Interviewer: The target is a bacteriocin immunity protein from Enterococcaceae: MLDQRERSAQKIIHDLFNDLEKSKDSSFKDIQDVLMKVYQKLDDPKIEQAPLVNRLVNYISFTAITKKLKFSSMQNEWIMELSTIGRKAGLNGVYRSDYGDKNQF

The starting binder is this nanobody: QVQLVESGGGLVQAGGSLRLSCAASGFTFSEAFMYWYRQAPGKEREWVAAIGGGGSLTRYADSVKGRFTISRDNAKNTVYLQMNSLKPEDTAVYYCNVKYYSPNGIGHNYWGQGTQVTVSA

Here is the predicted structure of the unmutated complex.
């Protein structure tokens, strides 16, 4: 049985997506697209969760800086939770040249 | 209990159109991502389209982009798939899908019974 002491990445991604969508702010559209794509990929048990989530967090961070996007307090909490999950991947440097590229997903 | 019921399938000539519906109940529909999948005889089930809870963002498999449109009506708890310019290779059973989260955060995948779409040459 899955230990639920830590929220699942898919649940967090889902909540973040839904909250961003409520803003109806099209500037978040690229982040929302990547969130939905990663959400779907995580249904595949062959996908390593931590590396994919780490790439997601890096994309979100890079995009927010370059497009000057601001997240609510709750949205930042969710992104931090994802970061914790992604750090379990350890190394994440080899394929990072595509940081802001949503096509990596 | 989660329930998904597809309808609108049928036989259509190549180049024609169909609109599929999926009536949903048993969960907070407006918060759920909704998906269409299809399975042709002898093939694995494949993803076709996805739509976010508010309906503002949609995604499509490359094989259907430009021809299929997913939409939802949250007042009617219904998701739709408008299929235009149908090809014989679109022949399949089409399934509606949702992932519903229990209070303890565990997601469960639910599927409808499917609706048959047959596209004749």
């Amino acid at each position: 049985m899955l230990d639920q002491r830590e929220r699942s990445a898919q649940k967090i991604i889902h909540d973040l997506f839904n909250d961003l969508e409520k803003s109806k702010d099209s500037s978040f559209k690229d982040i929302q697209d990547v969130l939905m794509k990663v959400y779907q990929k995580l249904d595949d048990p062959k996908i390593e969760q931590a590396p994919l989530v780490n790439r997601l967090v890096n994309y979100i961070s890079f995009t927010a800086i370059t497009k000057k996007l601001k997240f609510s307090s709750m949205q930042n909490e969710w992104i931090m939770e994802l970061s914790t999950i992604g750090r379990k991947a350890g190394l994440n440097g080899v394929y990072r040249s595509d940081y802001g590229d949503k096509n990596q997903f | 209990q989660v329930q998904l019921v597809e309808s609108g399938g049928g036989l259509v000539q190549a180049g024609g159109s169909l609109r599929l519906s999926c009536a949903a109940s048993g969960f907070t529909f407006s918060e759920a991502f909704m998906y269409w999948y299809r399975q042709a005889p002898g093939k694995e089930r494949e993803w076709v389209a996805a739509i976010g809870g508010g309906g503002s963002l949609t995604r499509y498999a490359d094989s259907v982009k430009g021809r299929f449109t997913i939409s939802r009506d949250n007042a009617k708890n219904t998701v739709y798939l408008q299929m235009n310019s149908l090809k014989p290779e679109d022949t399949a059973v089409y399934y509606c899908n949702v992932k519903y989260y229990s209070p303890n955060g565990i997601g469960h995948n639910y599927w409808g019974q499917g609706t048959q779409v047959t596209v004749s040459a």

How does it sit?

Designer: It lies against the target's helices. With each chain numbered sequentially, binder F33 and L57 share target F17 and M36, while the CDR2 backbone hydrogen-bonds to target E21. In CDR3, K99 forms a salt bridge with target D43, and Y101 meets target Y39. All structures and outcomes here are predicted, not measured.

Interviewer: What do binder mutations F33Y and I106F do?

Designer: They are computed to be strongly unfavorable. F33 nestles among target H14, F17, M36 and Y39, where an added hydroxyl may fit poorly, while I106 has no lasting contact. The variant has no reliable pose, so that is only inference.

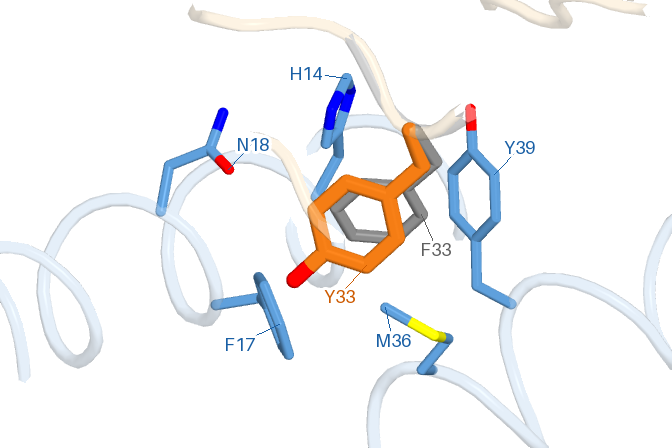
F33Y overlaid on the earlier pose near target H14, F17, M36 and Y39, with the old side chain gray, the new orange and the target blue. Dashes in these pictures mark polar contacts in a single prediction; the text follows the consensus of the predictions, so the two can differ.

Interviewer: And G52W with K99H?

Designer: Strongly unfavorable, with no dependable placement. Tryptophan may crowd target F17, E21 and M36, which G52 only grazes. Histidine, shorter and mostly neutral, probably cannot keep lysine's bonds to target D43 and Q10.

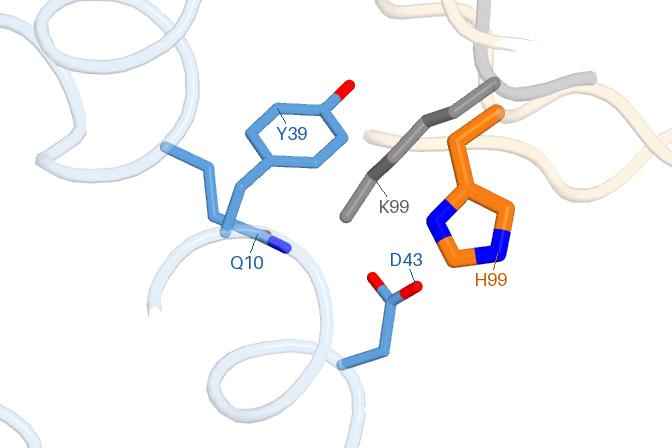
K99H overlaid on the earlier pose near target Q10, Y39 and D43.

Interviewer: What about G55L and R59S?

Designer: The pair is computed to be very unfavorable, leaving the pose uncertain. Leucine could distort the turn where G55 bonds to target E21. Serine likely lacks arginine's reach to target M36, K37 and Q40.

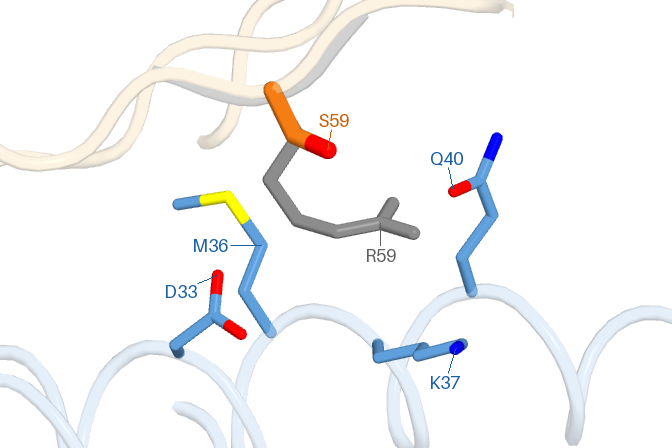
R59S overlaid on the earlier pose near target M36, K37 and Q40.

Interviewer: Y35R with G53W?

Designer: Strongly unfavorable, and no convincing complex emerges. Y35 originally rests against target Q40, and G53 skims target F17, N18 and E21. Lost aromatic packing or added bulk could be responsible.

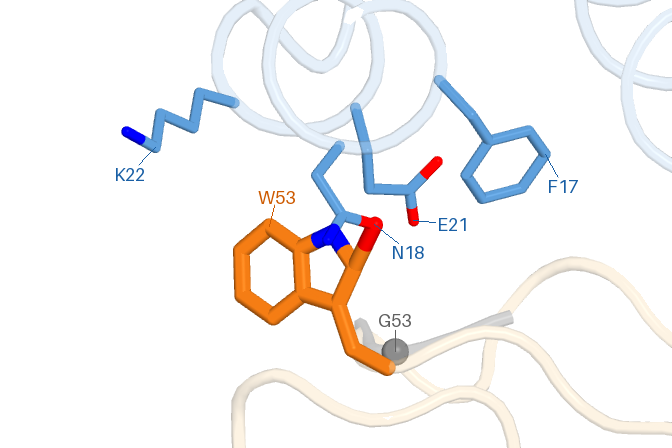
G53W beside target F17, N18, E21 and K22.

Interviewer: How do G53N and L57Y fare?

Designer: They come out highly unfavorable. L57 fits against target F17, Q32, D33 and M36, where tyrosine may be too large, and asparagine may disturb the turn. Without a trustworthy pose, the cause stays open.

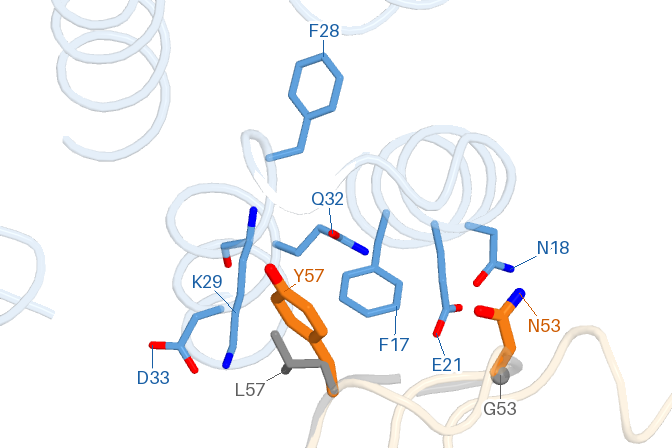
L57Y and G53N overlaid on the earlier pose near target F17, E21, Q32 and D33.

Interviewer: And G54L with L57I?

Designer: This trial is computed to be favorable and becomes the current lead. L54 keeps the backbone bond to target E21 and adds packing against E21 and K22, whose long side chains offer nonpolar surface. I57 retains target F17, Q32 and M36, trading D33 for K29. Binder G53 also gains a backbone bond to E21, and binder S56 packs against that glutamate. The loop seems better seated, though neither mutation can take sole credit.

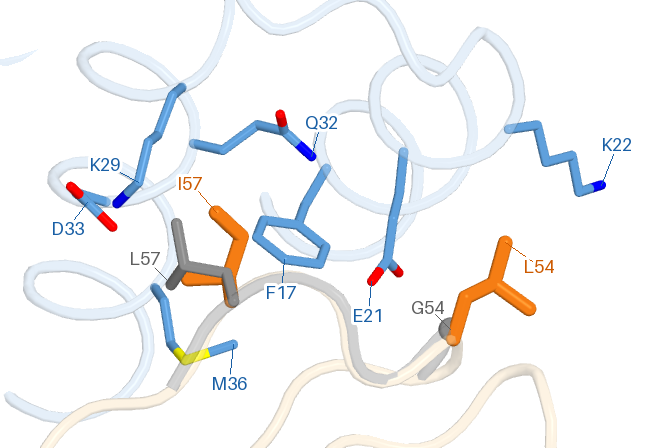
G54L and L57I with target F17, E21, K22, K29 and M36.

Interviewer: From there, L54R and I57L?

Designer: Strongly unfavorable. R54 keeps the packing but brings positive charge near target K22, suggesting repulsion. L57 loses target K29 and Q32 while picking up D33. Binder G53 and G55 lose their bonds to target E21, and a new salt bridge from binder R59 to target D33 apparently cannot compensate.

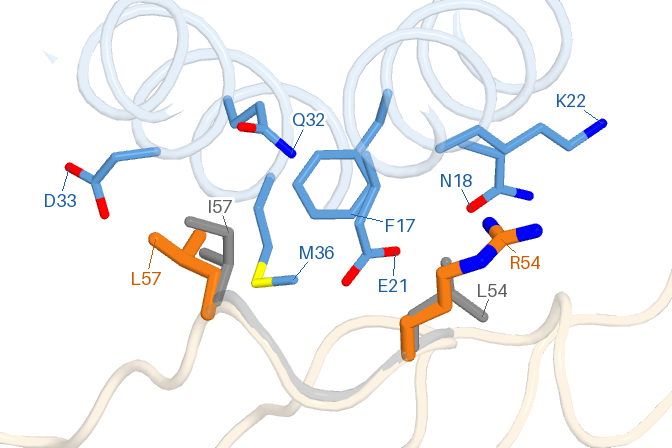
L54R and I57L with target E21, K22, Q32 and D33.

Interviewer: What of Y101H with G105L?

Designer: That is computed to be unfavorable. Histidine keeps tyrosine's contacts with target Q10, K11 and Y39, L105 merely brushes target S8, and binder Y37 gains a hydrogen bond to target Q40. The contacts don't explain the decline.

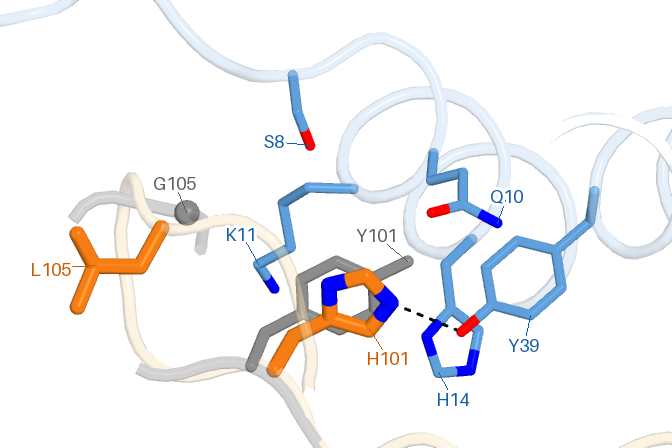
Y101H and G105L near target S8, Q10, K11 and Y39.

Interviewer: L54G and I57V?

Designer: The prediction is unfavorable. Glycine gives up the packing against target E21 and K22, and valine touches target D33 instead of K29. Binder G53 and S56 lose backbone bonds to E21, suggesting a looser loop.

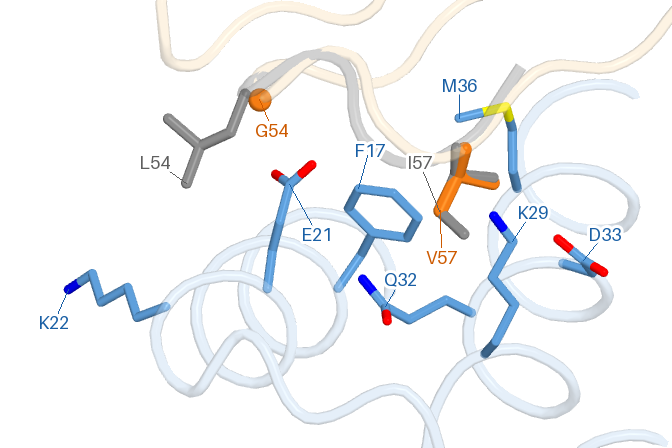
L54G and I57V with target E21, K22, K29 and D33.

Interviewer: How about G52N plus G55D?

Designer: They are computed to be unfavorable. N52 gains packing against target F17 and M36 and a hydrogen bond to target E21, but binder positions 53, 55 and 56 lose their backbone bonds to that glutamate. Aspartate may be repelled by it, or asparagine may displace the loop.

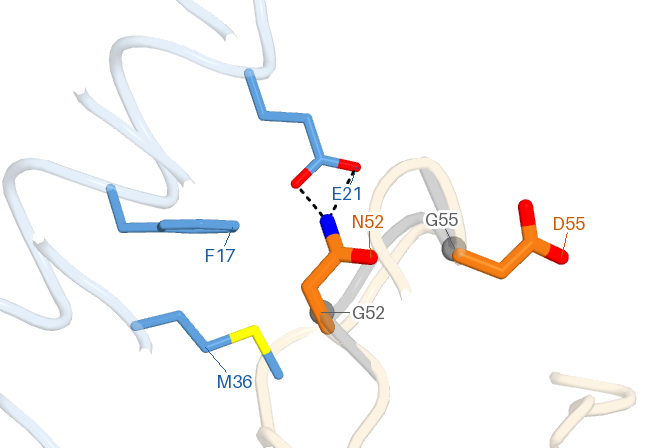
G52N and G55D near target F17, E21 and M36.

Interviewer: And G52R with S56F?

Designer: Very unfavorable, with no credible pose. S56 holds target E21 through both backbone and hydroxyl, and phenylalanine removes the hydroxyl. Arginine may also overfill the space at binder position 52.

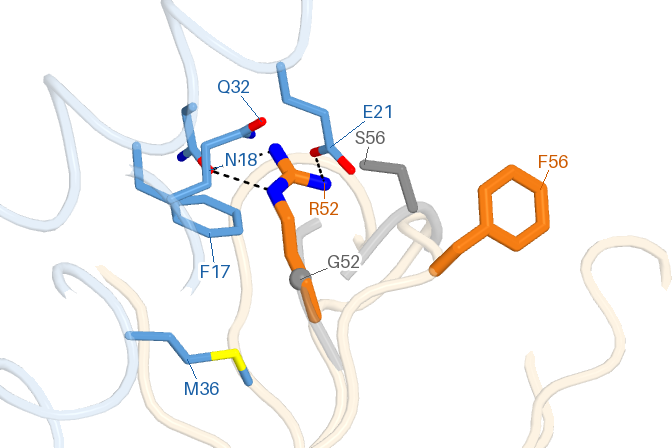
G52R and S56F near target F17, E21 and M36.

Interviewer: What happens with G53A and S102D?

Designer: They are computed to be favorable, and both join the current lead. A53 keeps glycine's backbone bond to target E21, while position 102 has no stable contact before or after. Alanine might stiffen the turn without crowding it, but the contacts show no cause.

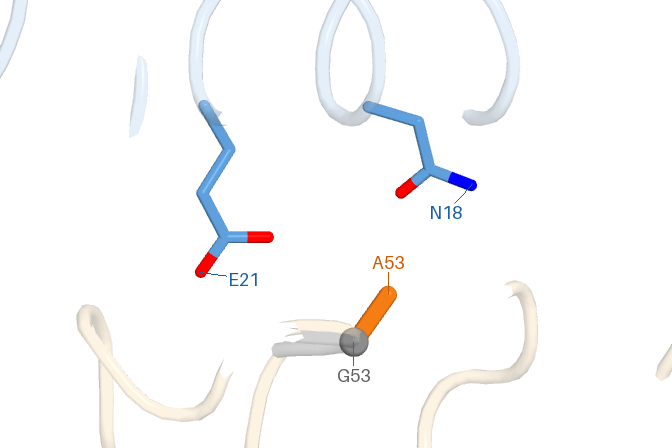
G53A beside target N18 and E21.

Interviewer: Y100N with D102L?

Designer: Essentially neutral, so the current lead stays. Neither position engages the target steadily, though binder I57 loses packing with target M36, and binder Y101 with target Q10. The aspartate at 102 appears dispensable.

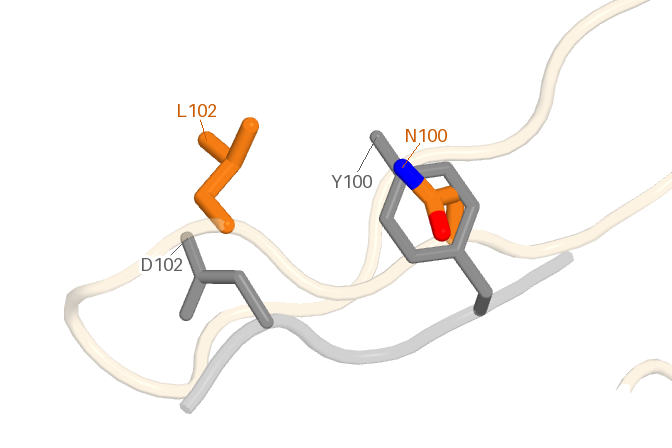
Y100N and D102L, with no target residue close enough to draw.

Interviewer: And L54G with I57L?

Designer: Restoring those starting residues is computed to be strongly unfavorable. Position 54 stops packing against target E21 and K22, and binder A53 and G55 lose their bonds to E21. L57 adds target D33 to its contacts. This supports L54 and I57 as a pair without separating their roles.

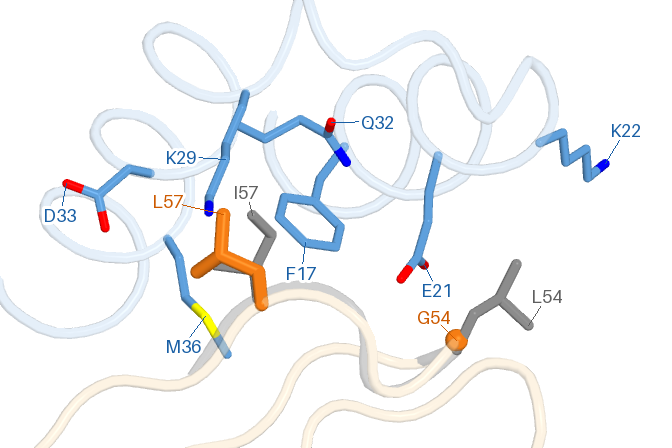
L54G and I57L with target F17, E21, K22 and D33.

Interviewer: What about P103S and I106R?

Designer: The computed effect is neutral, and neither is kept. Binder I57 regains target K29, but both mutated positions remain without steady contacts, which probably explains their tolerance.

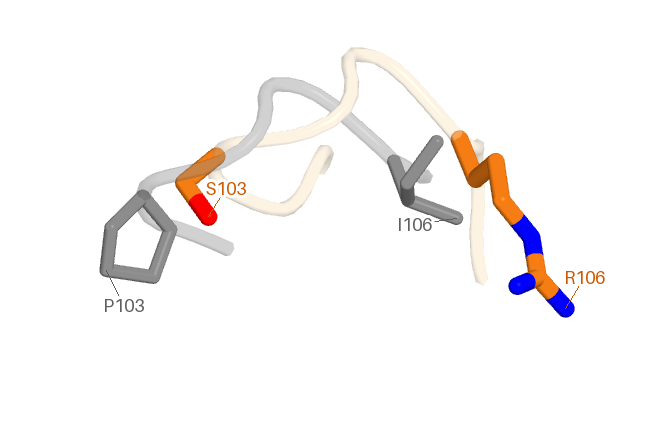
P103S and I106R, with no target residue near enough to show.

Interviewer: S56R with Y101N?

Designer: Highly unfavorable. R56 reaches target K24 and keeps the backbone bond to target E21, but serine's side-chain bond disappears. N101 hydrogen-bonds to target Y39 yet loses the ring's packing against Q10, K11 and Y39. Either loss could outweigh the gains.

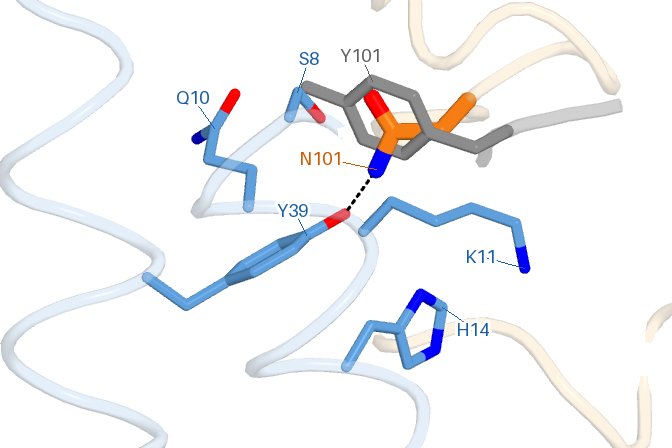
Y101N near target Q10, K11 and Y39.

Interviewer: And Y100F with I106R?

Designer: They are computed to make little difference, leaving the current lead in place. F100 just grazes target H14 and Y39, where tyrosine has no steady contact, and position 106 stays unengaged.

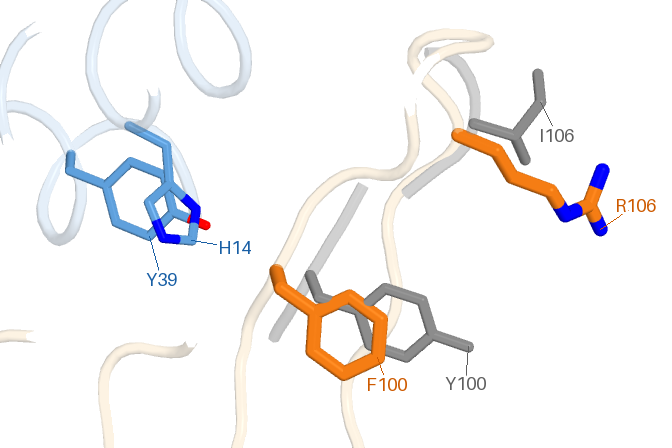
Y100F and I106R, with target H14 and Y39.

Interviewer: Which design is best overall?

Designer: The one carrying G53A, G54L, L57I and S102D, computed to be far more favorable than the start, with a confidently predicted interface: QVQLVESGGGLVQAGGSLRLSCAASGFTFSEAFMYWYRQAPGKEREWVAAIGALGSITRYADSVKGRFTISRDNAKNTVYLQMNSLKPEDTAVYYCNVKYYDPNGIGHNYWGQGTQVTVSA

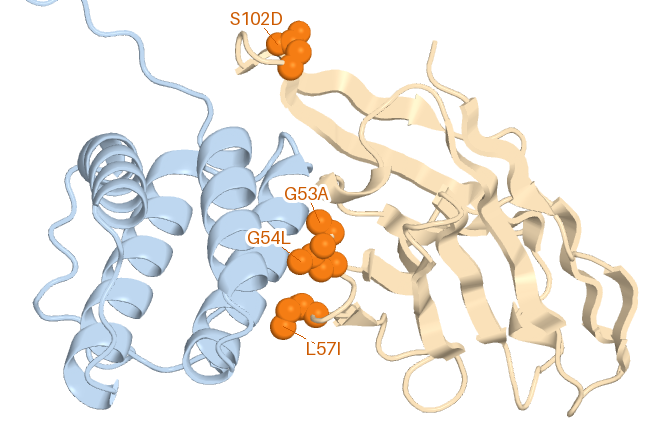
The final complex, with the target pale blue, the binder pale orange and the changed side chains as orange spheres.

Interviewer: So what does this target want from a binder?

Designer: The predictions favor a CDR2 turn that grips target E21 through the backbone of binder residues 53 to 56. That means glycine at 52 and 55, a small residue at 53 and serine's hydroxyl at 56. They also favor a hydrophobic pair, with L54 against target E21 and K22, and I57 against target F17, Q32 and M36.

Around this, the favored design keeps aromatic rings: F33 on target H14, F17, M36 and Y39, Y35 and W47 on target Q40, and Y101 on target Q10, K11 and Y39. Long, basic R59 and K99 reach target Q40 and D43, respectively. Binder positions 100, 102, 103 and 106 look tolerant.

Because the mutations come in pairs, individual preferences are inferences. Still, the predictions argue against bulk at binder positions 52 and 53, positive charge beside target K22, negative charge beside target E21, and new contacts bought at the cost of the hydrogen bonds to E21.